# Mutating an antibody Fv against a Nealsonbacteria endonuclease

The target was an endonuclease from Candidatus Nealsonbacteria, or possibly one domain of it.

Target sequence: MKEKLNVAREKLLGLYGIGPETADTILLYALDRPTFVIDAYTQKLVKKEKIAKNLEYNYLKQLFEENLPKDTILFQSFHTLIIVDQKGREGSMMRIV

Starting Fv, numbered sequentially along each chain: VH: EVQLVQSGPELKKPGASVKVSCKASGYTFTSSDINWVRQAPGQGLEWMGWINPKTGETTYADDFKGRFVFSLDTSVSTAYLQISSLKAEDTAVYYCERKDYESNWGQGTLVTVSS VL: DIQVTQSPSSLSASVGDRVTITCITSTDDAPLINWYQQKPGKVPKLLISGDDDLEPGVPSRFSGSGSGTDFTLTISSLQPEDVATYYCLQLHGSTKTFGQGTKVEIK

Computed backbone of the complex, before any changes:
Amino acid sequence: MKEKLNVAREKLLGLYGIGPETADTILLYALDRPTFVIDAYTQKLVKKEKIAKNLEYNYLKQLFEENLPKDTILFQSFHTLIIVDQKGREGSMMRIV
Amino acid sequence: EVQLVQSGPELKKPGASVKVSCKASGYTFTSSDINWVRQAPGQGLEWMGWINPKTGETTYADDFKGRFVFSLDTSVSTAYLQISSLKAEDTAVYYCERKDYESNWGQGTLVTVSS
Amino acid sequence: DIQVTQSPSSLSASVGDRVTITCITSTDDAPLINWYQQKPGKVPKLLISGDDDLEPGVPSRFSGSGSGTDFTLTISSLQPEDVATYYCLQLHGSTKTFGQGTKVEIK
């Protein structure tokens, strides 16, 4: 039986060097739990596209989780697409390197 | 008008504990994180972490994992910082900050730890 | 050790001077910078969020810019009421880190 998501997340957050982004990444990708990850690229996208004025981690995490179906594969795919899109826009120059 | 009102100054001996309060008003308490920020005398600002009042979840900067505990009482829109096993180097002003897209600060609470 | 470095540590300028404060982030990996002002004996006040978004009520002589690891706060014409210590704050995902501060004085 799996631990409740919030309990597992709290345990991860208690470890030295583990913040919310890393905890959510582990939960989402390694443990297949439906928690959305807000990395710095997501924050830059939200600012650039004016999706929200509030760029705080928890605000954005709630915004995405409340507006997307609660589905692990969807969260993984959406987060990956944000990263690829952000790196792709800047990485057109990076891929040339 | 958003206001964060903190409890008054504290004088403590090493080894004691202290609990600082931060009472919020003028907004929906559960809509924004409460950050805690330390400023030792004559020094810069240090981010200690935040508590999410909607979920109760906490995050601490690495230097503040251990003796520092954030908590809430949502029935009175109040956040708390508790520091256990106080040391002289804990002497500082402790601020609470509500960060949305705007930033609102409490007036600060001076905690003095002296033998 | 994660550090965000401000320069200069202090400066002294005349009223009307253009003042530039630099913040070097700990990462080039999409950091965002907020700028805070702390006047003597006062609580910090947010001036600029998201690198360059001026907060309501903040005079237009304040501006932010930068990219990569190098970010600046500019005061186009220093006023007496701008005497303060200025802090950048790096926001990177869930991690926040203050710079050490820059003290601004009037000659």

All structures and binding outcomes described here came from computation, not from experiment.

## Step 1: light-chain G93S

Light-chain G93S, in CDR-L3, had a positive predicted effect. Glycine had offered only a backbone hydrogen bond to target Q43. Serine kept it, added hydrogen bonds to target E21 and the I38 backbone, and rested against E21 and D39. The small hydroxyl side chain probably filled an unused polar site, outweighing the loss of a salt bridge between heavy-chain K99 and target E56. This design became the reference.

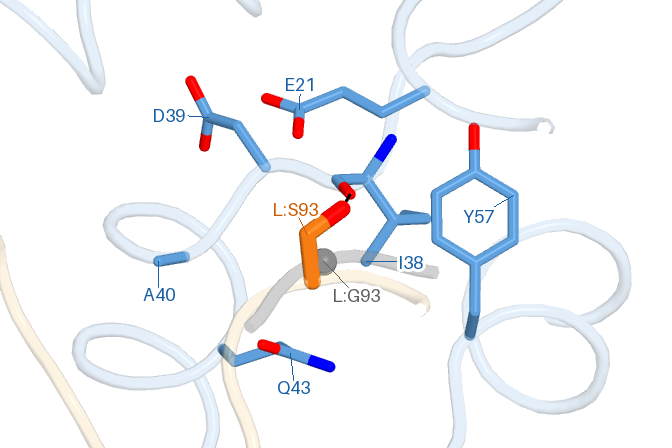
Light-chain G93S, with the old residue in gray, the new in orange, and target E21, I38, D39, A40, Q43 and Y57 in blue. Here and below, any dashes link polar atoms that lie close in one sampled model; some don't hold up in repeat predictions, and the text doesn't count them.

## Step 2: light-chain L54I

Light-chain L54I left the modelled interaction about the same. Neither isomer made a lasting contact with the target from this CDR-L2 position, and the reference kept leucine.

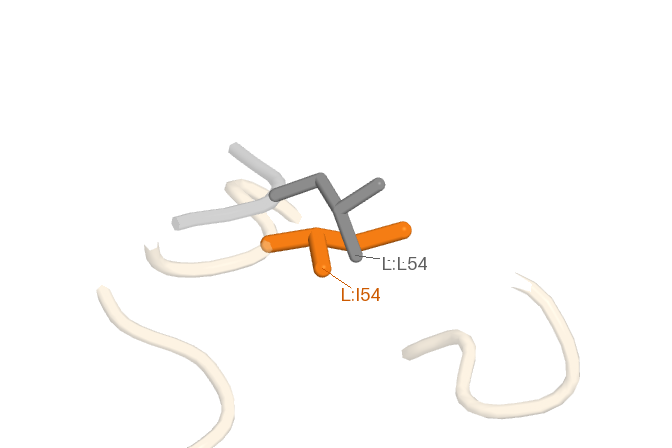
Light-chain L54I, with no target residue near enough to be drawn.

## Step 3: light-chain H92F

The predicted effect of light-chain H92F was neutral. Both rings lay against target A40, suggesting that this CDR-L3 contact did not depend on histidine's polar atoms. The mutation was not kept.

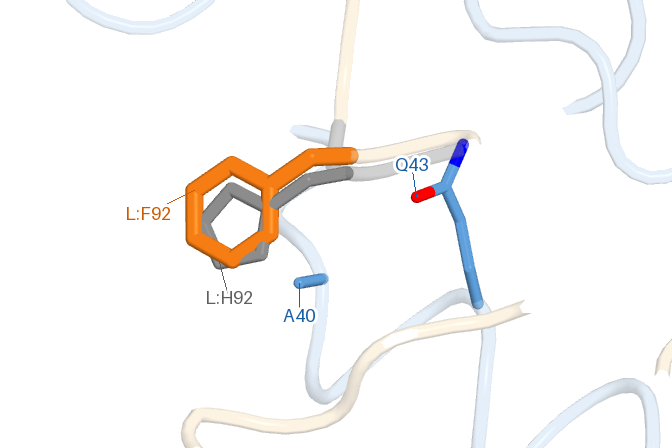
Light-chain H92F beside target A40 and Q43.

## Step 4: light-chain S94W

With light-chain S94W, the modelled interaction got stronger. Serine had touched target P20 and Y57, while tryptophan also reached G19 and E21, although light-chain S93 stopped packing against E21. The broad indole may have helped by covering more of the start of this target helix. W94 joined S93 in the reference.

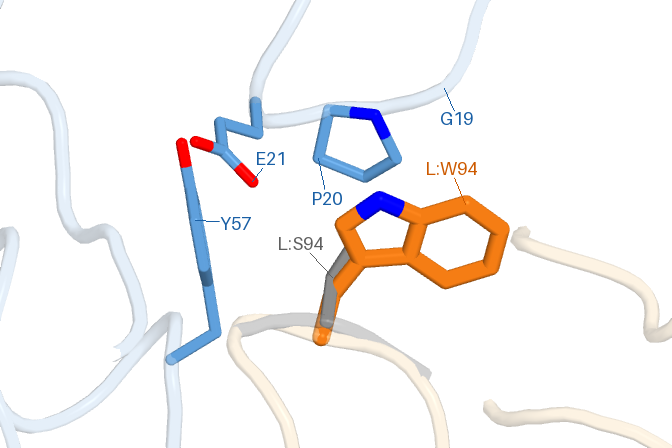
Light-chain S94W with target G19, P20, E21 and Y57.

## Step 5: light-chain W94Q

Light-chain W94Q weakened the modelled interaction. Glutamine retained target P20 and Y57 and hydrogen-bonded to the E21 backbone, but gave up the packing against G19 and E21. Elsewhere, heavy-chain T59 left target P20 and light-chain D29 lost its bond to target Y41, while light-chain L32 gained contact with target K47. The losses may together have outweighed the gains. W94 stayed.

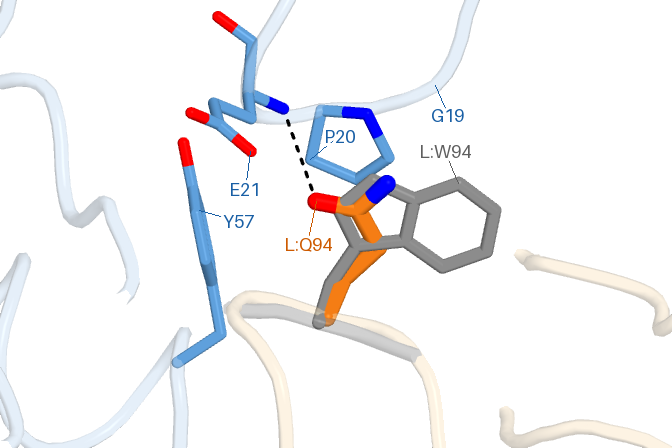
Light-chain W94Q with target G19, P20, E21 and Y57.

## Step 6: heavy-chain D100E + light-chain S93N + W94L

Heavy-chain D100E + light-chain S93N + W94L had a large negative predicted effect. In the reference, heavy-chain D100 hydrogen-bonded to target N54, and the two light-chain residues engaged the region around target E21. The mutant could not be placed reliably on the target, so its contacts were unknown. Asparagine may have crowded the serine site, but no single mutation could be blamed. All three were discarded.

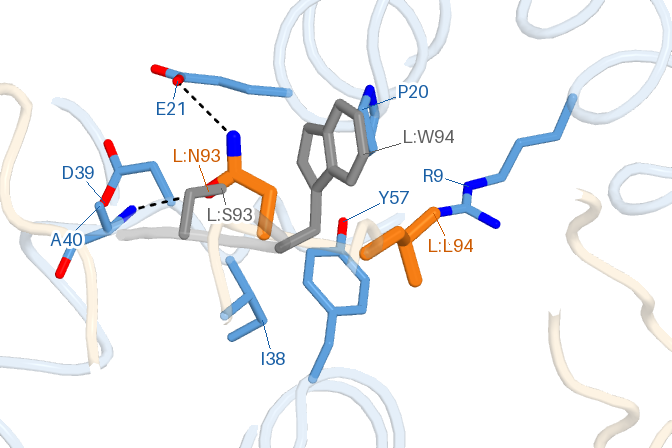
Light-chain S93N + W94L with target R9, P20, E21, I38, D39, A40 and Y57.

## Step 7: light-chain W94D

Light-chain W94D was predicted to be about neutral. Aspartate touched target P20 and Y57 and hydrogen-bonded to the E21 backbone, despite bringing its negative charge near that glutamate. Glutamine had made similar contacts and fared worse, so the local contacts did not explain why aspartate matched tryptophan. The reference retained W94.

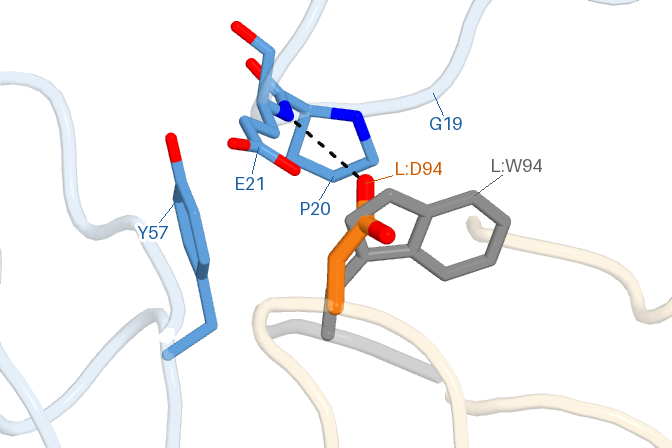
Light-chain W94D with target G19, P20, E21 and Y57.

## Step 8: light-chain D28L

The modelled interaction hardly changed with light-chain D28L. Neither residue engaged the target steadily from this CDR-L1 position. Neighboring D29 lost its hydrogen bond to target Y41 at no evident cost, and the mutation was set aside.

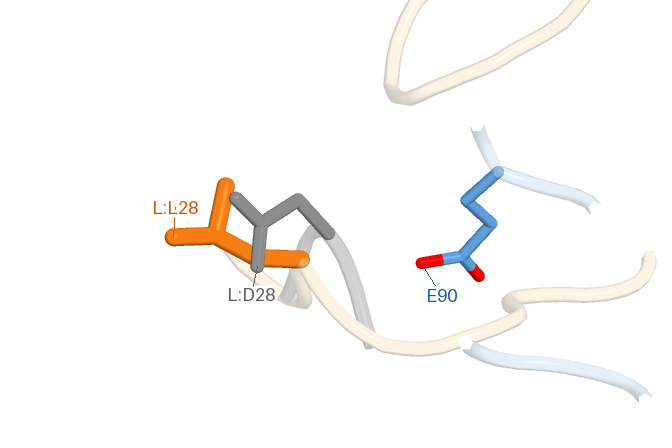
Light-chain D28L with target E90.

## Step 9: heavy-chain D100V + light-chain L91F + W94T

Heavy-chain D100V + light-chain L91F + W94T made the modelled interaction much weaker. Valine could not reproduce aspartate's side-chain hydrogen bond and only grazed target N54. Phenylalanine kept target L55 but exchanged Q43 for E56, and threonine covered only P20 and Y57.

In the heavy chain, T59, K99 and Y101 lost their packing against target P20, E56 and K53, respectively. Heavy-chain D33 approached the like-charged target E56, although K99 gained a backbone bond to target N54. Such scattered changes suggested a disturbed fit that could not be traced to one mutation. The reference stood.

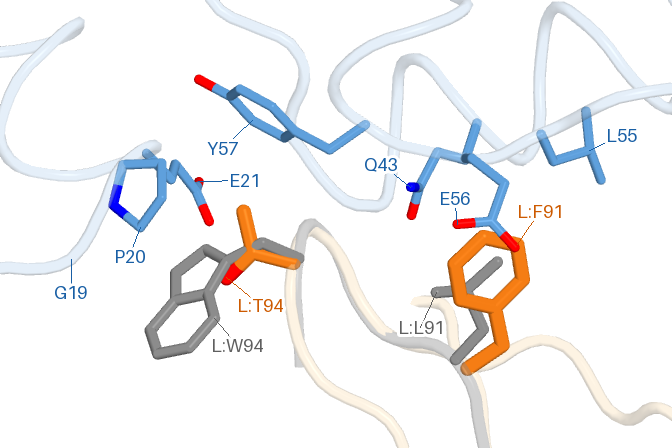
Light-chain L91F + W94T with target G19, P20, E21, Q43, L55, E56 and Y57.

## Step 10: light-chain A30F

Light-chain A30F had essentially no predicted effect. Phenylalanine preserved alanine's contacts with target A40, Y41 and K44 and extended to Q86, but light-chain D29 lost its hold on Y41. The gain and loss may have cancelled, and alanine was retained.

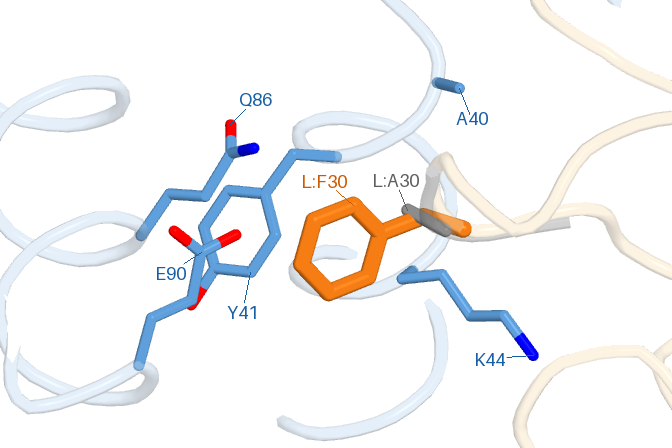
Light-chain A30F with target A40, Y41, K44, Q86 and E90.

## Step 11: heavy-chain T59H + K99F + light-chain W94D

The predicted effect of heavy-chain T59H + K99F + light-chain W94D was positive. In CDR-H2, histidine touched target P20 as threonine had. In CDR-H3, lysine had rested against target E56, whereas phenylalanine lay against K53 and N54 and bonded to N54 through its own backbone. Aspartate again traded some of tryptophan's coverage for a bond to the target E21 backbone.

Heavy-chain N35 gained a hydrogen bond to target E56, and heavy-chain N52 met target N58. Less favorably, heavy-chain D100 lost its bond to N54, and heavy-chain D33 neared E56. Since W94D alone had been neutral, the heavy-chain mutations probably contributed, perhaps through a ring lying along the hydrocarbon part of target K53, but neither was tested alone. All three entered the reference.

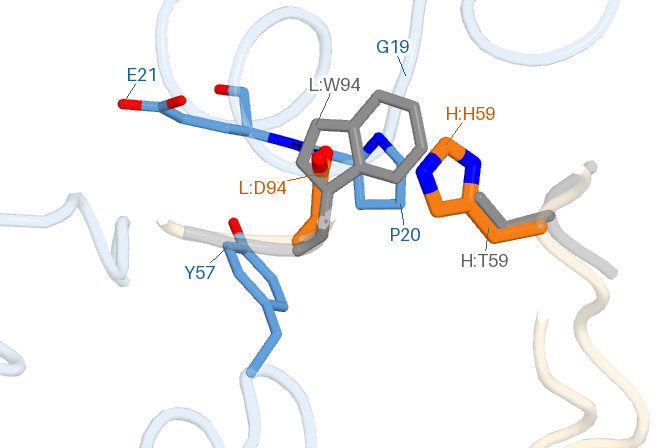
Heavy-chain T59H + light-chain W94D with target G19, P20, E21 and Y57.

## Step 12: heavy-chain E57D + Y101D + light-chain S93A

After heavy-chain E57D + Y101D + light-chain S93A, the modelled interaction was much as before. The shorter D57 kept the salt bridge to target R9, but lost L13 and approached the acidic E10. D101 kept only its backbone bond to target K53. Alanine retained serine's packing and backbone bond while giving up the hydrogen bonds to target E21 and I38, and light-chain D94 drew near E21's charge. Filling the site at light-chain 93 may therefore have mattered more than the hydroxyl. None was adopted.

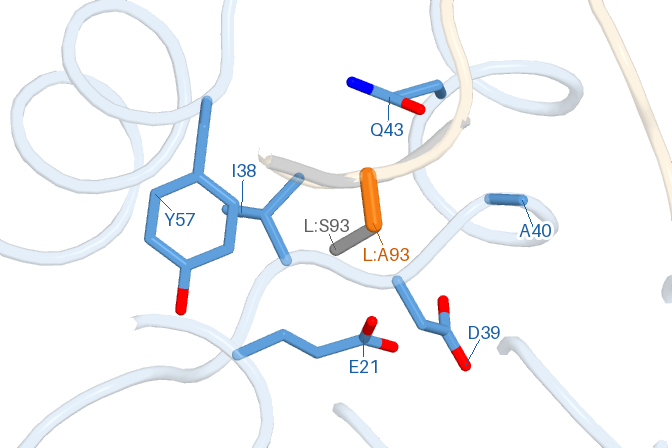
Light-chain S93A with target E21, I38, D39, A40, Q43 and Y57.

## Step 13: heavy-chain Y101L + light-chain D53P + D94E

Heavy-chain Y101L + light-chain D53P + D94E had a neutral predicted effect. Leucine kept the backbone bond to target K53 without tyrosine's packing, and glutamate reproduced aspartate's contacts, with its charge close to target E21. Proline removed a salt bridge to target K47, perhaps cushioned by the remaining bridge from light-chain D52 and a new backbone bond from light-chain S49. CDR-L1 also lost some contacts with target Y41 and K44. The reference was unchanged.

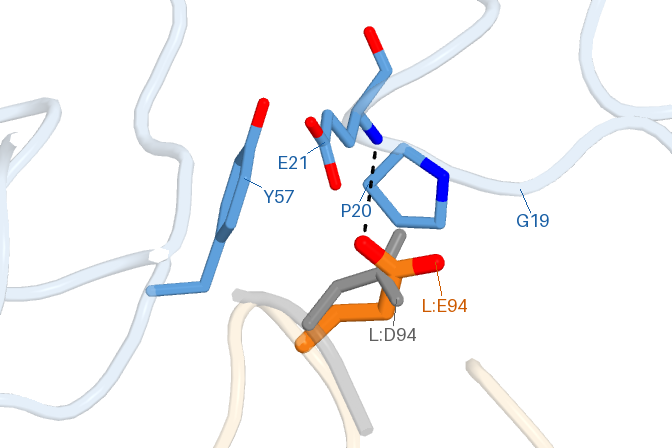
Light-chain D94E with target G19, P20, E21 and Y57.

## Step 14: light-chain P31R

Light-chain P31R made little difference to the modelled interaction. This position bonded to target K44 through its backbone, which probably explained why such different side chains both served. Light-chain D29 lost contact with target Y41. Proline stayed in the reference.

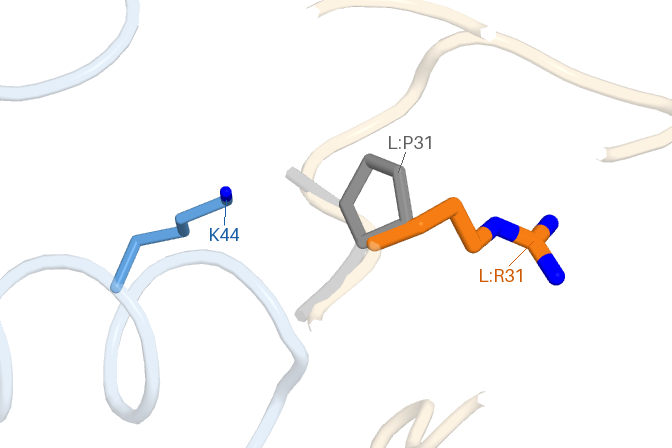
Light-chain P31R beside target K44.

## Step 15: heavy-chain F99Y + light-chain D29N + D94T

The modelled interaction got weaker with heavy-chain F99Y + light-chain D29N + D94T. Tyrosine added a hydrogen bond to target K53, but heavy-chain Y101 lost its backbone bond there. Asparagine still bonded to target Y41 without packing against it. Threonine touched target E21 instead of bonding to its backbone, and light-chain S93 lost its packing against target E21 and D39. A looser CDR-L3 fit was one possible cause, though the mutations were not separated. The combination was dropped.

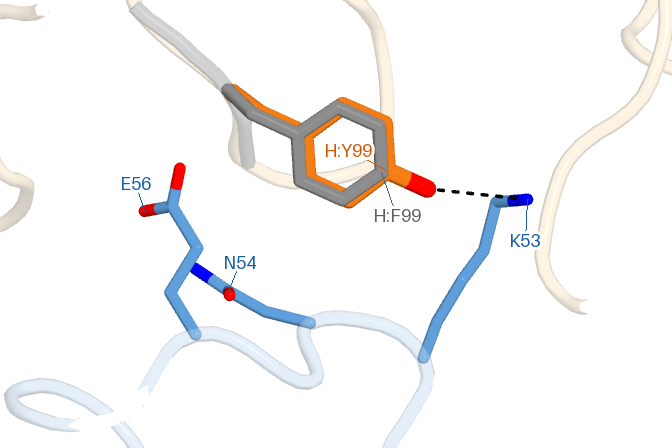
Heavy-chain F99Y with target K53, N54 and E56.

## The design with heavy-chain T59H + K99F + light-chain G93S + S94D

The reference from step 11 was the best overall, with a confidently predicted interface and a modelled interaction far stronger than at the start.

Final sequence: VH: EVQLVQSGPELKKPGASVKVSCKASGYTFTSSDINWVRQAPGQGLEWMGWINPKTGETHYADDFKGRFVFSLDTSVSTAYLQISSLKAEDTAVYYCERFDYESNWGQGTLVTVSS VL: DIQVTQSPSSLSASVGDRVTITCITSTDDAPLINWYQQKPGKVPKLLISGDDDLEPGVPSRFSGSGSGTDFTLTISSLQPEDVATYYCLQLHSDTKTFGQGTKVEIK

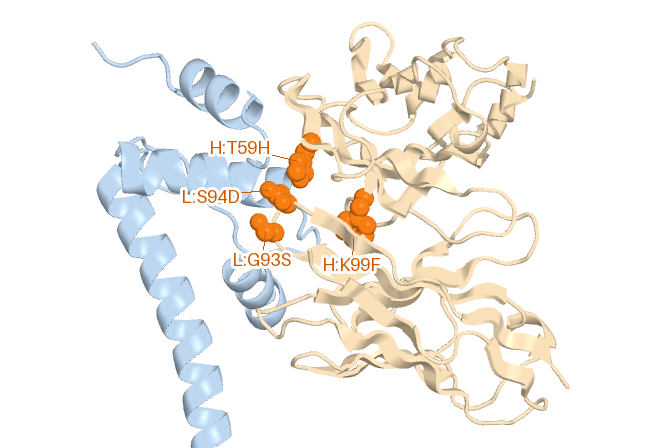
The whole final complex, with the target in pale blue, the binder in pale orange and side chains that differ from the start as orange spheres.

## What this target wants from a binder

The predictions favored a small side chain over glycine at light-chain 93, against target E21 and D39. Serine helped on its own, and alanine was tolerated in combination. At light-chain 94, beside target P20 and Y57, tryptophan and aspartate did about equally well. Heavy-chain F99 against target K53 and N54, and heavy-chain H59 against target P20, were favored as part of a set.

Around these positions, the preferred model paired acids with the target's basic residues: light-chain D51 with K44, D52 and D53 with K47, E55 with K53, and heavy-chain E57 with R9. Light-chain K96 countered target E56, while heavy-chain W50 and light-chain L32 and L91 supplied nonpolar packing.

The predictions argued against glutamine at light-chain 94. Less specifically, they disfavored the combinations that put threonine or leucine there, which included both replacements of heavy-chain D100 and enlargements at light-chain 91 and 93. The mutations tried at light-chain 28, 30, 31, 54 and 92 offered no predicted gain.